# Mutating an antibody against a frataxin-like protein

The target is a frataxin-like protein from Holospora, or possibly one domain of it: MFAEFAQILLDEIFSRIHAFESILSWDINERSGVLEVKIPAVPSVYLIHQHNTLEQIWLSSPLSGGWHFTFDASSNTWYDTRKKYPFFLMLFSEFKPHIPKSLWIDSLLKEHKVSV

The starting binder is an antibody Fv with heavy and light variable domains: VH: QVQLQQSDAELVKPGASVKISCKASGYIFTGSIMHWAKQKPEQGLEWIGYIQAEFNVIKYNEKFKGKATLTADKSSSTAYMQLNSLTSEDSAVYFCKRFPYFHWGQGTTLTVSS VL: DIQMTQSPASLSVSVGETVTITCRASENIDNNLAWYQQKQGKSPQLLVYAASNLRDGVPSRFSGSGSGTQYSLKINSLQSEDFGSYYCQHSKKSLITFGGGTRLEIK

Folding the sequences together gives this model.
């Protein structure tokens, strides 16, 4: 269960932001269980990876530090272990200043029942 | 209850064009990528291409450039694939598939016959 | 462009036998490989994702293994409902490549 939903999460993010490589000069690297996002205006990288032993998604944010998310199957949502923030809310709130309004990913966020 | 409902089977003459539809329900259509695949009778699956409808980002397998044209109608949550200059080699079952999820359409059979 | 070479193209086997299907990539695909089962007249159904992870509800007689360029699907103690076609699939950067398929028939 965890491994399937974790794979879907990483693939959803990639499939929606991949166009930003050519359009916005983002640098996006995908490998097994890992997604790395470098935004030109941000001095360091976002690192998103699976932690299989704890069954968590770990995020290293250059702006807000480390986050650990667990999957709640009943709501189909990844929640931060401390403050219970939804994953997509947290990540895309930080991405929003770097995405022009015409490229905003509203449909993905609505699919995951968040508003940024 | 995600569903991908494809249009009915088509019987067409060589040289014609056909437009196959794939109507999505149970999720937000523009939030996912839609892939298309071809399967000739008693043969394997071949990837045709994908469309990301929110920004109209389209990628084709090189083999299908010029043969297939992918479009989408956001208001009806429907993806389309048009196949041009049909020959008997285009006779196949065609599938749409949601990505990165694992939902498939039921398939649309195309028969090209004089 | 990544090529996926699947073998064998077909097998004729009896219920209770053990079957191994292989898929070879033209380059390292870092376990980004899925296995599908397709019954005649039906859409493909996912069995294995990320090379070795069994989808919920798939019988434990199915297993995936491999790394790098070489991957396998194994079916232990074949059941009558396991006959059909099997495909490996690689995806990267939202691009899909299928293997040529394996038709598994009752002997």
């Amino acid at each position: 269960m965890f491994a399937e939903f974790a794979q879907i999460l990483l693939d959803e993010i990639f499939s929606r932001i991949h166009a930003f490589e050519s359009i916005l000069s983002w640098d996006i690297n995908e490998r097994s269980g890992v997604l790395e996002v470098k935004i030109p205006a941000v001095p360091s990288v976002y690192l998103i990876h699976q932690h299989n032993t704890l069954e968590q998604i770990w995020l290293s944010s250059p702006l807000s530090g480390g986050w650990h998310f667990t999957f709640d199957a009943s709501s189909n949502t990844w929640y931060d272990t401390r403050k219970k923030y939804p994953f997509f809310l947290m990540l895309f709130s930080e991405f929003k200043p770097h995405i022009p309004k015409s490229l905003w990913i509203d449909s993905l966020l609505k699919e995951h029942k968040v508003s940024v | 209850q995600v569903q991908l409902q494809q249009s009915d089977a088509e019987l067409v003459k060589p040289g014609a064009s056909v437009k196959i539809s794939c109507k999505a329900s149970g999720y937000i259509f523009t939030g996912s990528i839609m892939h298309w695949a071809k399967q000739k009778p008693e043969q394997g699956l071949e990837w045709i291409g994908y469309i990301q409808a929110e920004f109209n980002v389209i990628k084709y397998n090189e083999k299908f450039k010029g043969k297939a044209t992918l479009t989408a109608d956001k208001s009806s949550s429907t993806a389309y694939m048009q196949l041009n200059s049909l020959t008997s080699e285009d006779s196949a079952v065609y599938f749409c598939k949601r990505f990165p999820y694992f939902h498939w359409g039921q398939g649309t059979t195309l028969t090209v016959s004089s | 462009d990544i090529q996926m070479t699947q073998s064998p193209a077909s097998l004729s086997v009896s219920v209770g036998e053990t079957v191994t299907i292989t898929c070879r990539a033209s380059e390292n695909i870092d376990n980004n490989l899925a296995w599908y089962q397709q019954k005649q007249g039906k859409s493909p159904q996912l069995l294995v994702y990320a090379a070795s992870n069994l989808r919920d509800g798939v019988p434990s007689r199915f297993s995936g293994s491999g790394s790098g360029t070489q991957y396998s699907l194994k079916i232990n103690s074949l059941q009558s409902e396991d006959f059909g076609s099997y495909y490996c699939q690689h995806s990267k950067k939202s691009l899909i490549t299928f293997g040529g398929g394996t038709r598994l028939e009752i002997k």

The site follows the target's N-terminal helix, where acidic Glu4, Asp11 and Glu12 mingle with hydrophobic Ile8, Phe14, Ala19 and Phe20. It extends to a strand around Glu30 and the C-terminal stretch from Leu103 onward. Numbering is sequential along each chain, not a standard antibody scheme.

Nothing here was tested at the bench: structures and binding effects all come from a model. Each round is compared with the reference, the best design so far.

## Round 1: heavy Phe55→Tyr

Problem: What does adding a hydroxyl to this CDR-H2 ring do?

Solution: Predicted binding is much stronger. Phe lay against target Leu103 and Ile105. Tyr keeps Leu103, hydrogen-bonds to its backbone, and trades Ile105 for Ala19 and Phe20. The hydroxyl plausibly anchors the ring in this hydrophobic patch.

The whole antibody also resettles, which may contribute: heavy Gly31 and Ser32 gain hydrogen bonds to target Arg16 and Glu12, while heavy Ile28 leaves target Ser107 and Glu111. This becomes the reference.

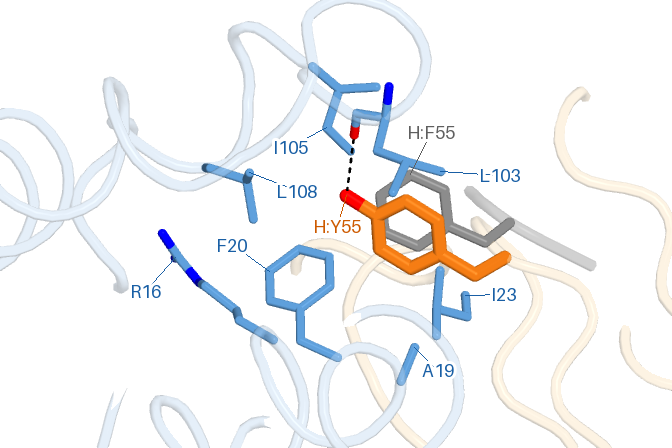
Heavy Phe55→Tyr near target Ala19, Phe20, Leu103 and Ile105, with the old side chain gray, the new one orange and target residues blue. Each close-up shows one of several predicted models, with close polar atoms joined by dashes; the text follows the consensus of the predictions, so the two can differ.

## Round 2: heavy Pro100→Leu and light Lys92→Tyr

Problem: How do a leucine in CDR-H3 and a tyrosine in CDR-L3 fare together?

Solution: The pair underperforms in silico and is dropped. Pro rested against target Asp11, whereas Leu only grazes Asp11 and Glu30. Light Lys92 brushed target Glu30, but Tyr finds no lasting partner. Removing a positive charge and adding hydrophobic bulk may suit this acidic area poorly, though neither mutation can be blamed individually.

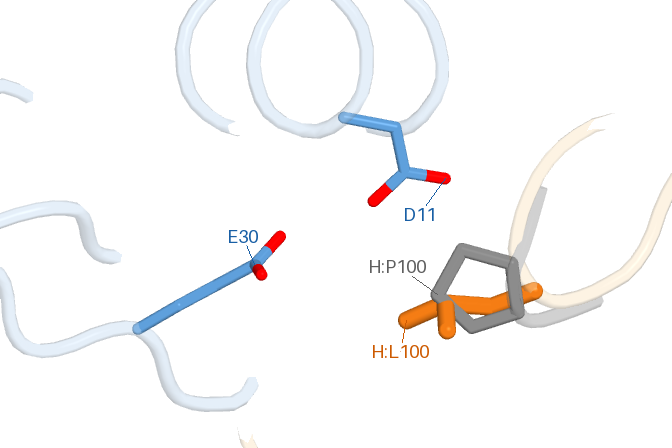
Heavy Pro100→Leu with target Asp11 and Glu30.

## Round 3: heavy Gly31→Val

Problem: What happens when this CDR-H1 glycine acquires a branched side chain?

Solution: The predicted effect is positive. Gly made a backbone-to-backbone hydrogen bond with target Arg16, and Val leans against that residue instead. Arginine's long hydrocarbon stem offers a nonpolar surface, which may explain the gain. Val31 joins the reference.

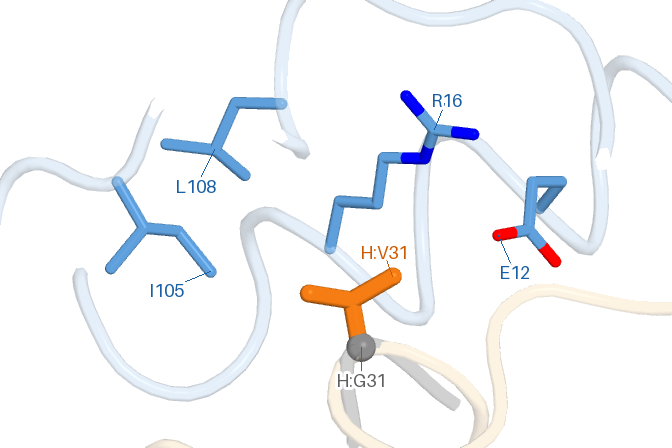
Heavy Gly31→Val with target Glu12, Arg16, Ile105 and Leu108.

## Round 4: heavy Val57→Asn

Problem: How does a polar amide compare with valine in CDR-H2?

Solution: Predicted binding is about the same. Asn keeps Val's contact with target Ala19 and adds a hydrogen bond to His18. Heavy Tyr50 loses its own bond to that histidine, so the exchange may cancel out. Val stays.

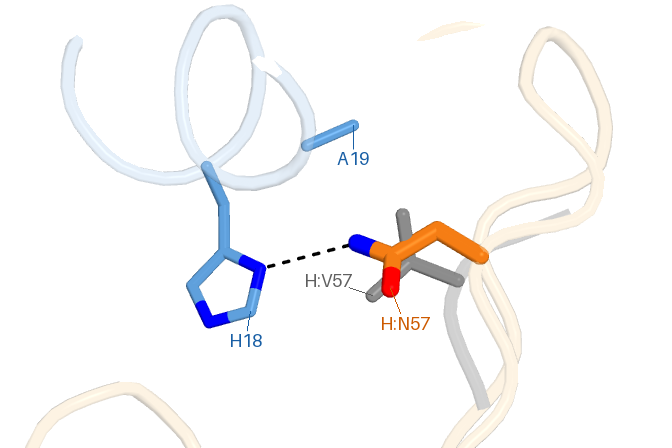
Heavy Val57→Asn with target His18 and Ala19.

## Round 5: light Asp56→Asn

Problem: Does neutralizing this CDR-L2 acid matter?

Solution: The predicted effect is neutral. Asp touched target Met1 and hydrogen-bonded to its backbone, but sat near the like-charged Glu4. Asn only skims both, perhaps shedding a repulsion and a useful bond together. The reference stands.

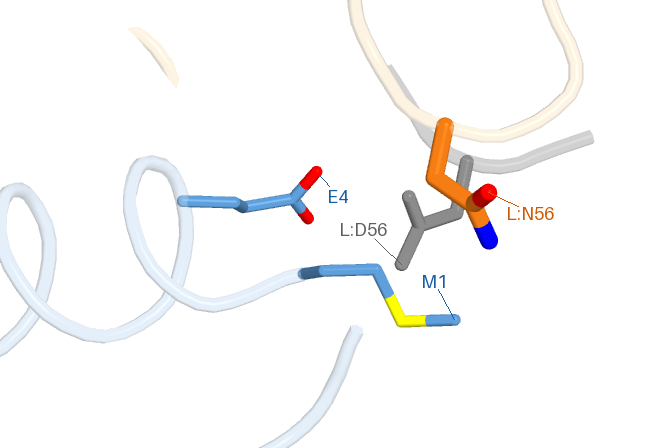
Light Asp56→Asn with target Met1 and Glu4.

## Round 6: light Asn31→Asp

Problem: What about the opposite swap, in CDR-L1?

Solution: This mutation is predicted to be damaging and is discarded. Asn grazed target Ser32, and Asp holds no steady contact. That small loss explains little. Extra negative charge facing an acidic site may be responsible, and heavy Ser32 and Phe99 also lose touch with target Glu12.

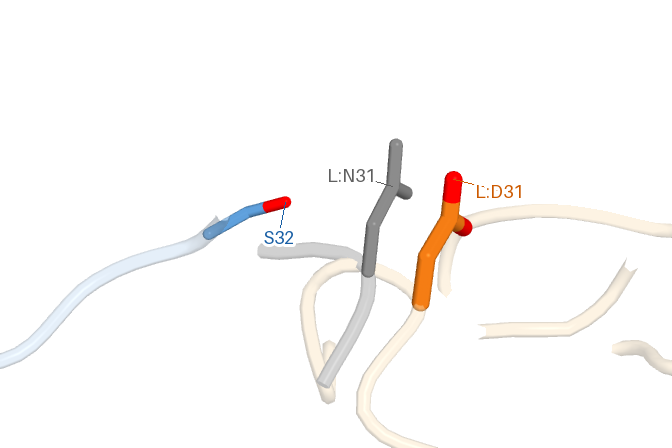
Light Asn31→Asp with target Ser32.

## Round 7: heavy Phe102→Asp

Problem: What follows from replacing a CDR-H3 ring with a short acid?

Solution: The change is predicted to be tolerated, without a gain. Phe covered target Glu4, Gln7 and Ile8, and Asp lets go of them all. Heavy Pro100 and Tyr101 pick up target Ile8, which may compensate. Phe is retained.

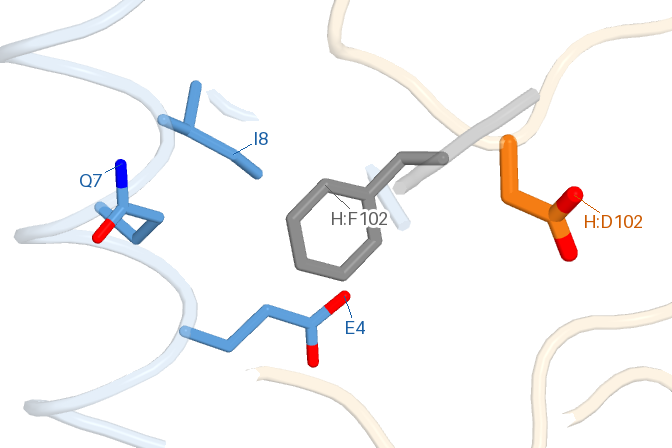
Heavy Phe102→Asp with target Glu4, Gln7 and Ile8.

## Round 8: heavy Ile33→Phe

Problem: How does an aromatic side chain do at this CDR-H1 position?

Solution: It draws level with the reference in silico. Both residues lie against target Phe14, Ser15 and His18, so the larger ring reaches nothing new. The backbone hydrogen bond to target Ser15 passes from heavy position 33 to Val31. Ile remains.

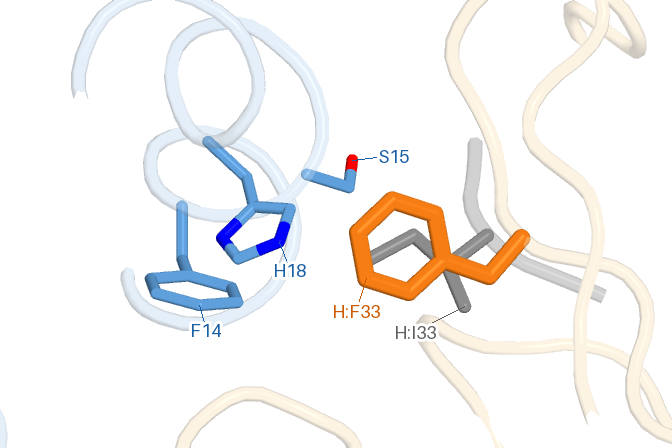
Heavy Ile33→Phe with target Phe14, Ser15 and His18.

## Round 9: heavy Phe99→Val

Problem: What does shrinking this CDR-H3 residue do?

Solution: Predicted binding hardly moves. Val meets target Asp11 and Glu12 just as Phe did, suggesting that these contacts need no ring. The mutation is not carried forward.

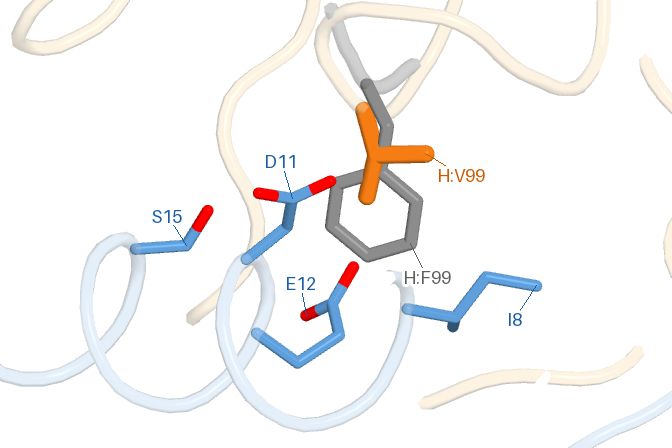
Heavy Phe99→Val with target Ile8, Asp11, Glu12 and Ser15.

## Round 10: heavy Val57→Ile

Problem: Does an extra carbon in CDR-H2 make a difference?

Solution: The model sees essentially none, and Val stays. Ile rests on target Ala19, as Val and Asn did. The position appears to accept polar and nonpolar side chains of modest size.

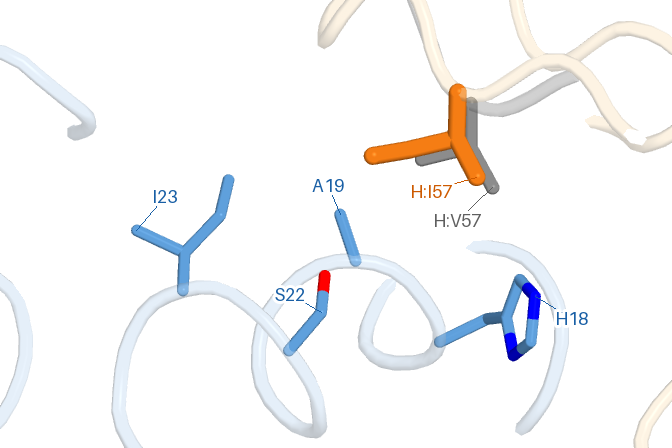
Heavy Val57→Ile with target His18, Ala19, Ser22 and Ile23.

## Round 11: heavy Pro100→Arg and light Tyr49→Phe

Problem: How does an arginine in CDR-H3 combine with removing a framework hydroxyl?

Solution: Together they outperform the reference in silico. Arg keeps Pro's contact with target Asp11 and adds salt bridges to Asp11 and Glu30. Light Phe49 still covers target Ala3, Glu4 and Gln7, but lacks Tyr's hydrogen bond to the Glu4 backbone. Heavy Val2 and His103 gain hydrogen bonds to target Ser115.

Charge pairing is an attractive explanation, since Leu100 only grazed those acids, but neither mutation was tried alone. Both enter the reference.

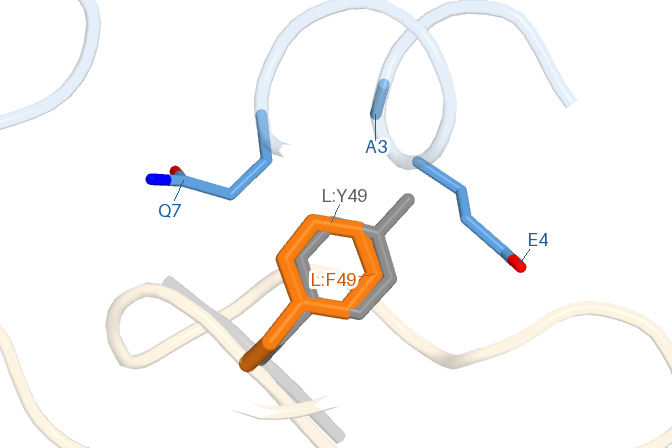
Light Tyr49→Phe with target Ala3, Glu4 and Gln7.

## Round 12: heavy Ile28→Leu

Problem: Does side-chain branching matter at this CDR-H1 position?

Solution: The predicted effect is negligible. Either isomer touches target Lys110. The heavy-chain bonds to target Ser115 disappear at no evident cost, and Ile is kept.

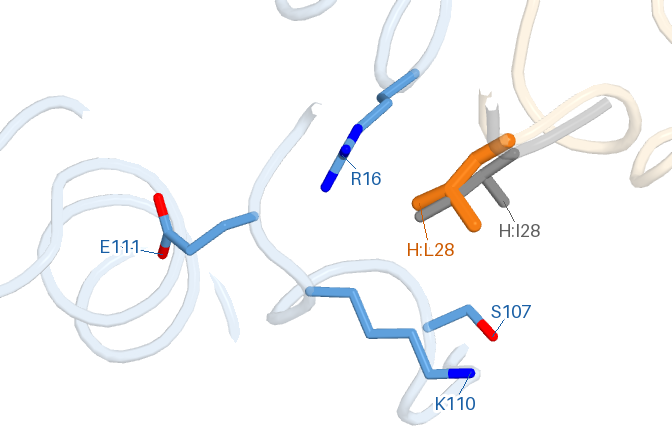
Heavy Ile28→Leu with target Arg16, Ser107, Lys110 and Glu111.

## Round 13: heavy Tyr50→Arg and light Ala50→Thr

Problem: What comes of changing CDR-H2 and CDR-L2 together?

Solution: Predicted binding is weaker, so both are dropped. Heavy Tyr50 lay against target His18 and hydrogen-bonded to it, while Arg scarcely reaches it. Light Thr50, like Ala, only brushes target Gln7 and Ser32. Losing the ring's fit against histidine is a plausible cause, but the pairing leaves that unproven.

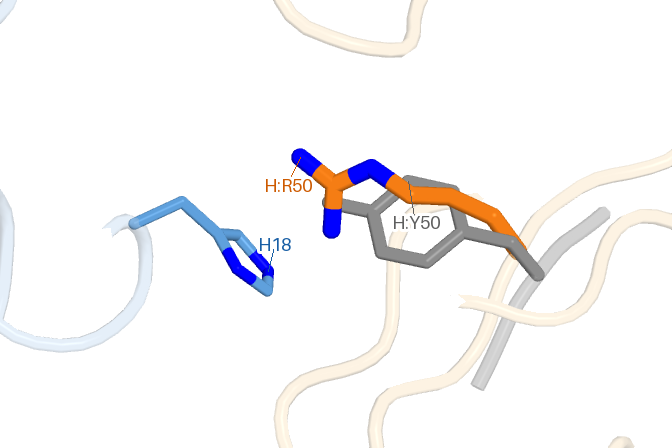
Heavy Tyr50→Arg with target His18.

## Round 14: light Ser94→Ala

Problem: What is this CDR-L3 hydroxyl worth?

Solution: Its removal is predicted to make little difference. Ser touched target Phe14 and His18 and hydrogen-bonded to the latter. Ala keeps only the nonpolar contact with His18, so that bond looks dispensable. The reference keeps Ser.

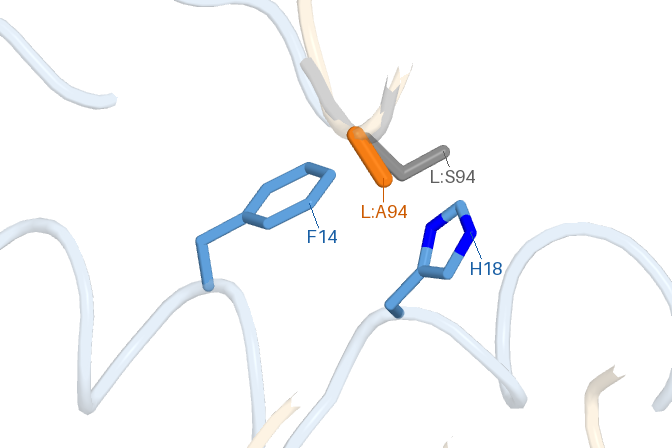
Light Ser94→Ala with target Phe14 and His18.

## Round 15: light Arg55→Lys

Problem: How do these positive residues compare in CDR-L2?

Solution: They finish about even in silico. Arg formed a salt bridge with target Glu4, which the shorter Lys only just reaches. The bridge may contribute little, or a nearby positive charge may suffice. Arg stays.

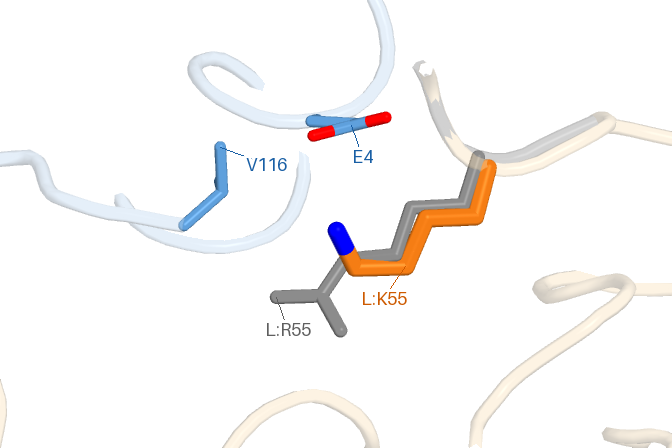
Light Arg55→Lys with target Glu4 and Val116.

## The final design

The best design comes from round 11: VH: QVQLQQSDAELVKPGASVKISCKASGYIFTVSIMHWAKQKPEQGLEWIGYIQAEYNVIKYNEKFKGKATLTADKSSSTAYMQLNSLTSEDSAVYFCKRFRYFHWGQGTTLTVSS VL: DIQMTQSPASLSVSVGETVTITCRASENIDNNLAWYQQKQGKSPQLLVFAASNLRDGVPSRFSGSGSGTQYSLKINSLQSEDFGSYYCQHSKKSLITFGGGTRLEIK

It carries heavy Phe55→Tyr, Gly31→Val and Pro100→Arg, plus light Tyr49→Phe. Predicted binding is much stronger than at the start, and the model is confident in the interface.

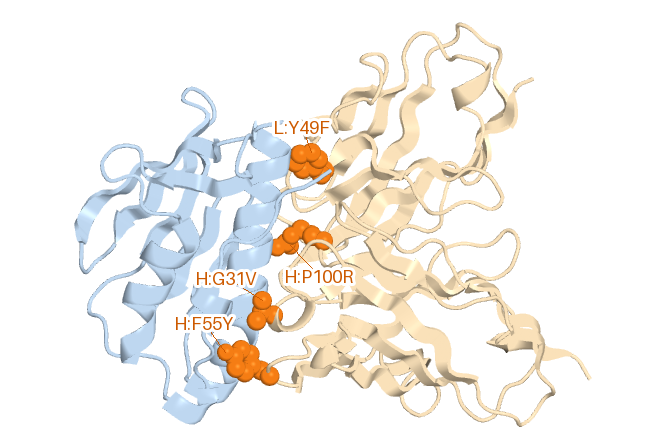
The final complex, with the target pale blue, the binder pale orange and side chains that differ from the start as orange spheres.

## What this target wants

The predictions most clearly favor tyrosine at heavy 55, with its ring against target Ala19, Phe20 and Leu103 and a hydrogen bond to the Leu103 backbone. They also favor a small hydrophobic side chain at heavy 31, against target Arg16. With less certainty, they support arginine at heavy 100 facing target Asp11 and Glu30, paired with phenylalanine at light 49, and keeping heavy Tyr50 beside target His18.

Heavy 28, 33, 57, 99 and 102 and light 55, 56 and 94 accept the substitutions tried without a predicted gain. The computed results argue against an acid at light 31, heavy Leu100 with light Tyr92, and heavy Arg50 with light Thr50.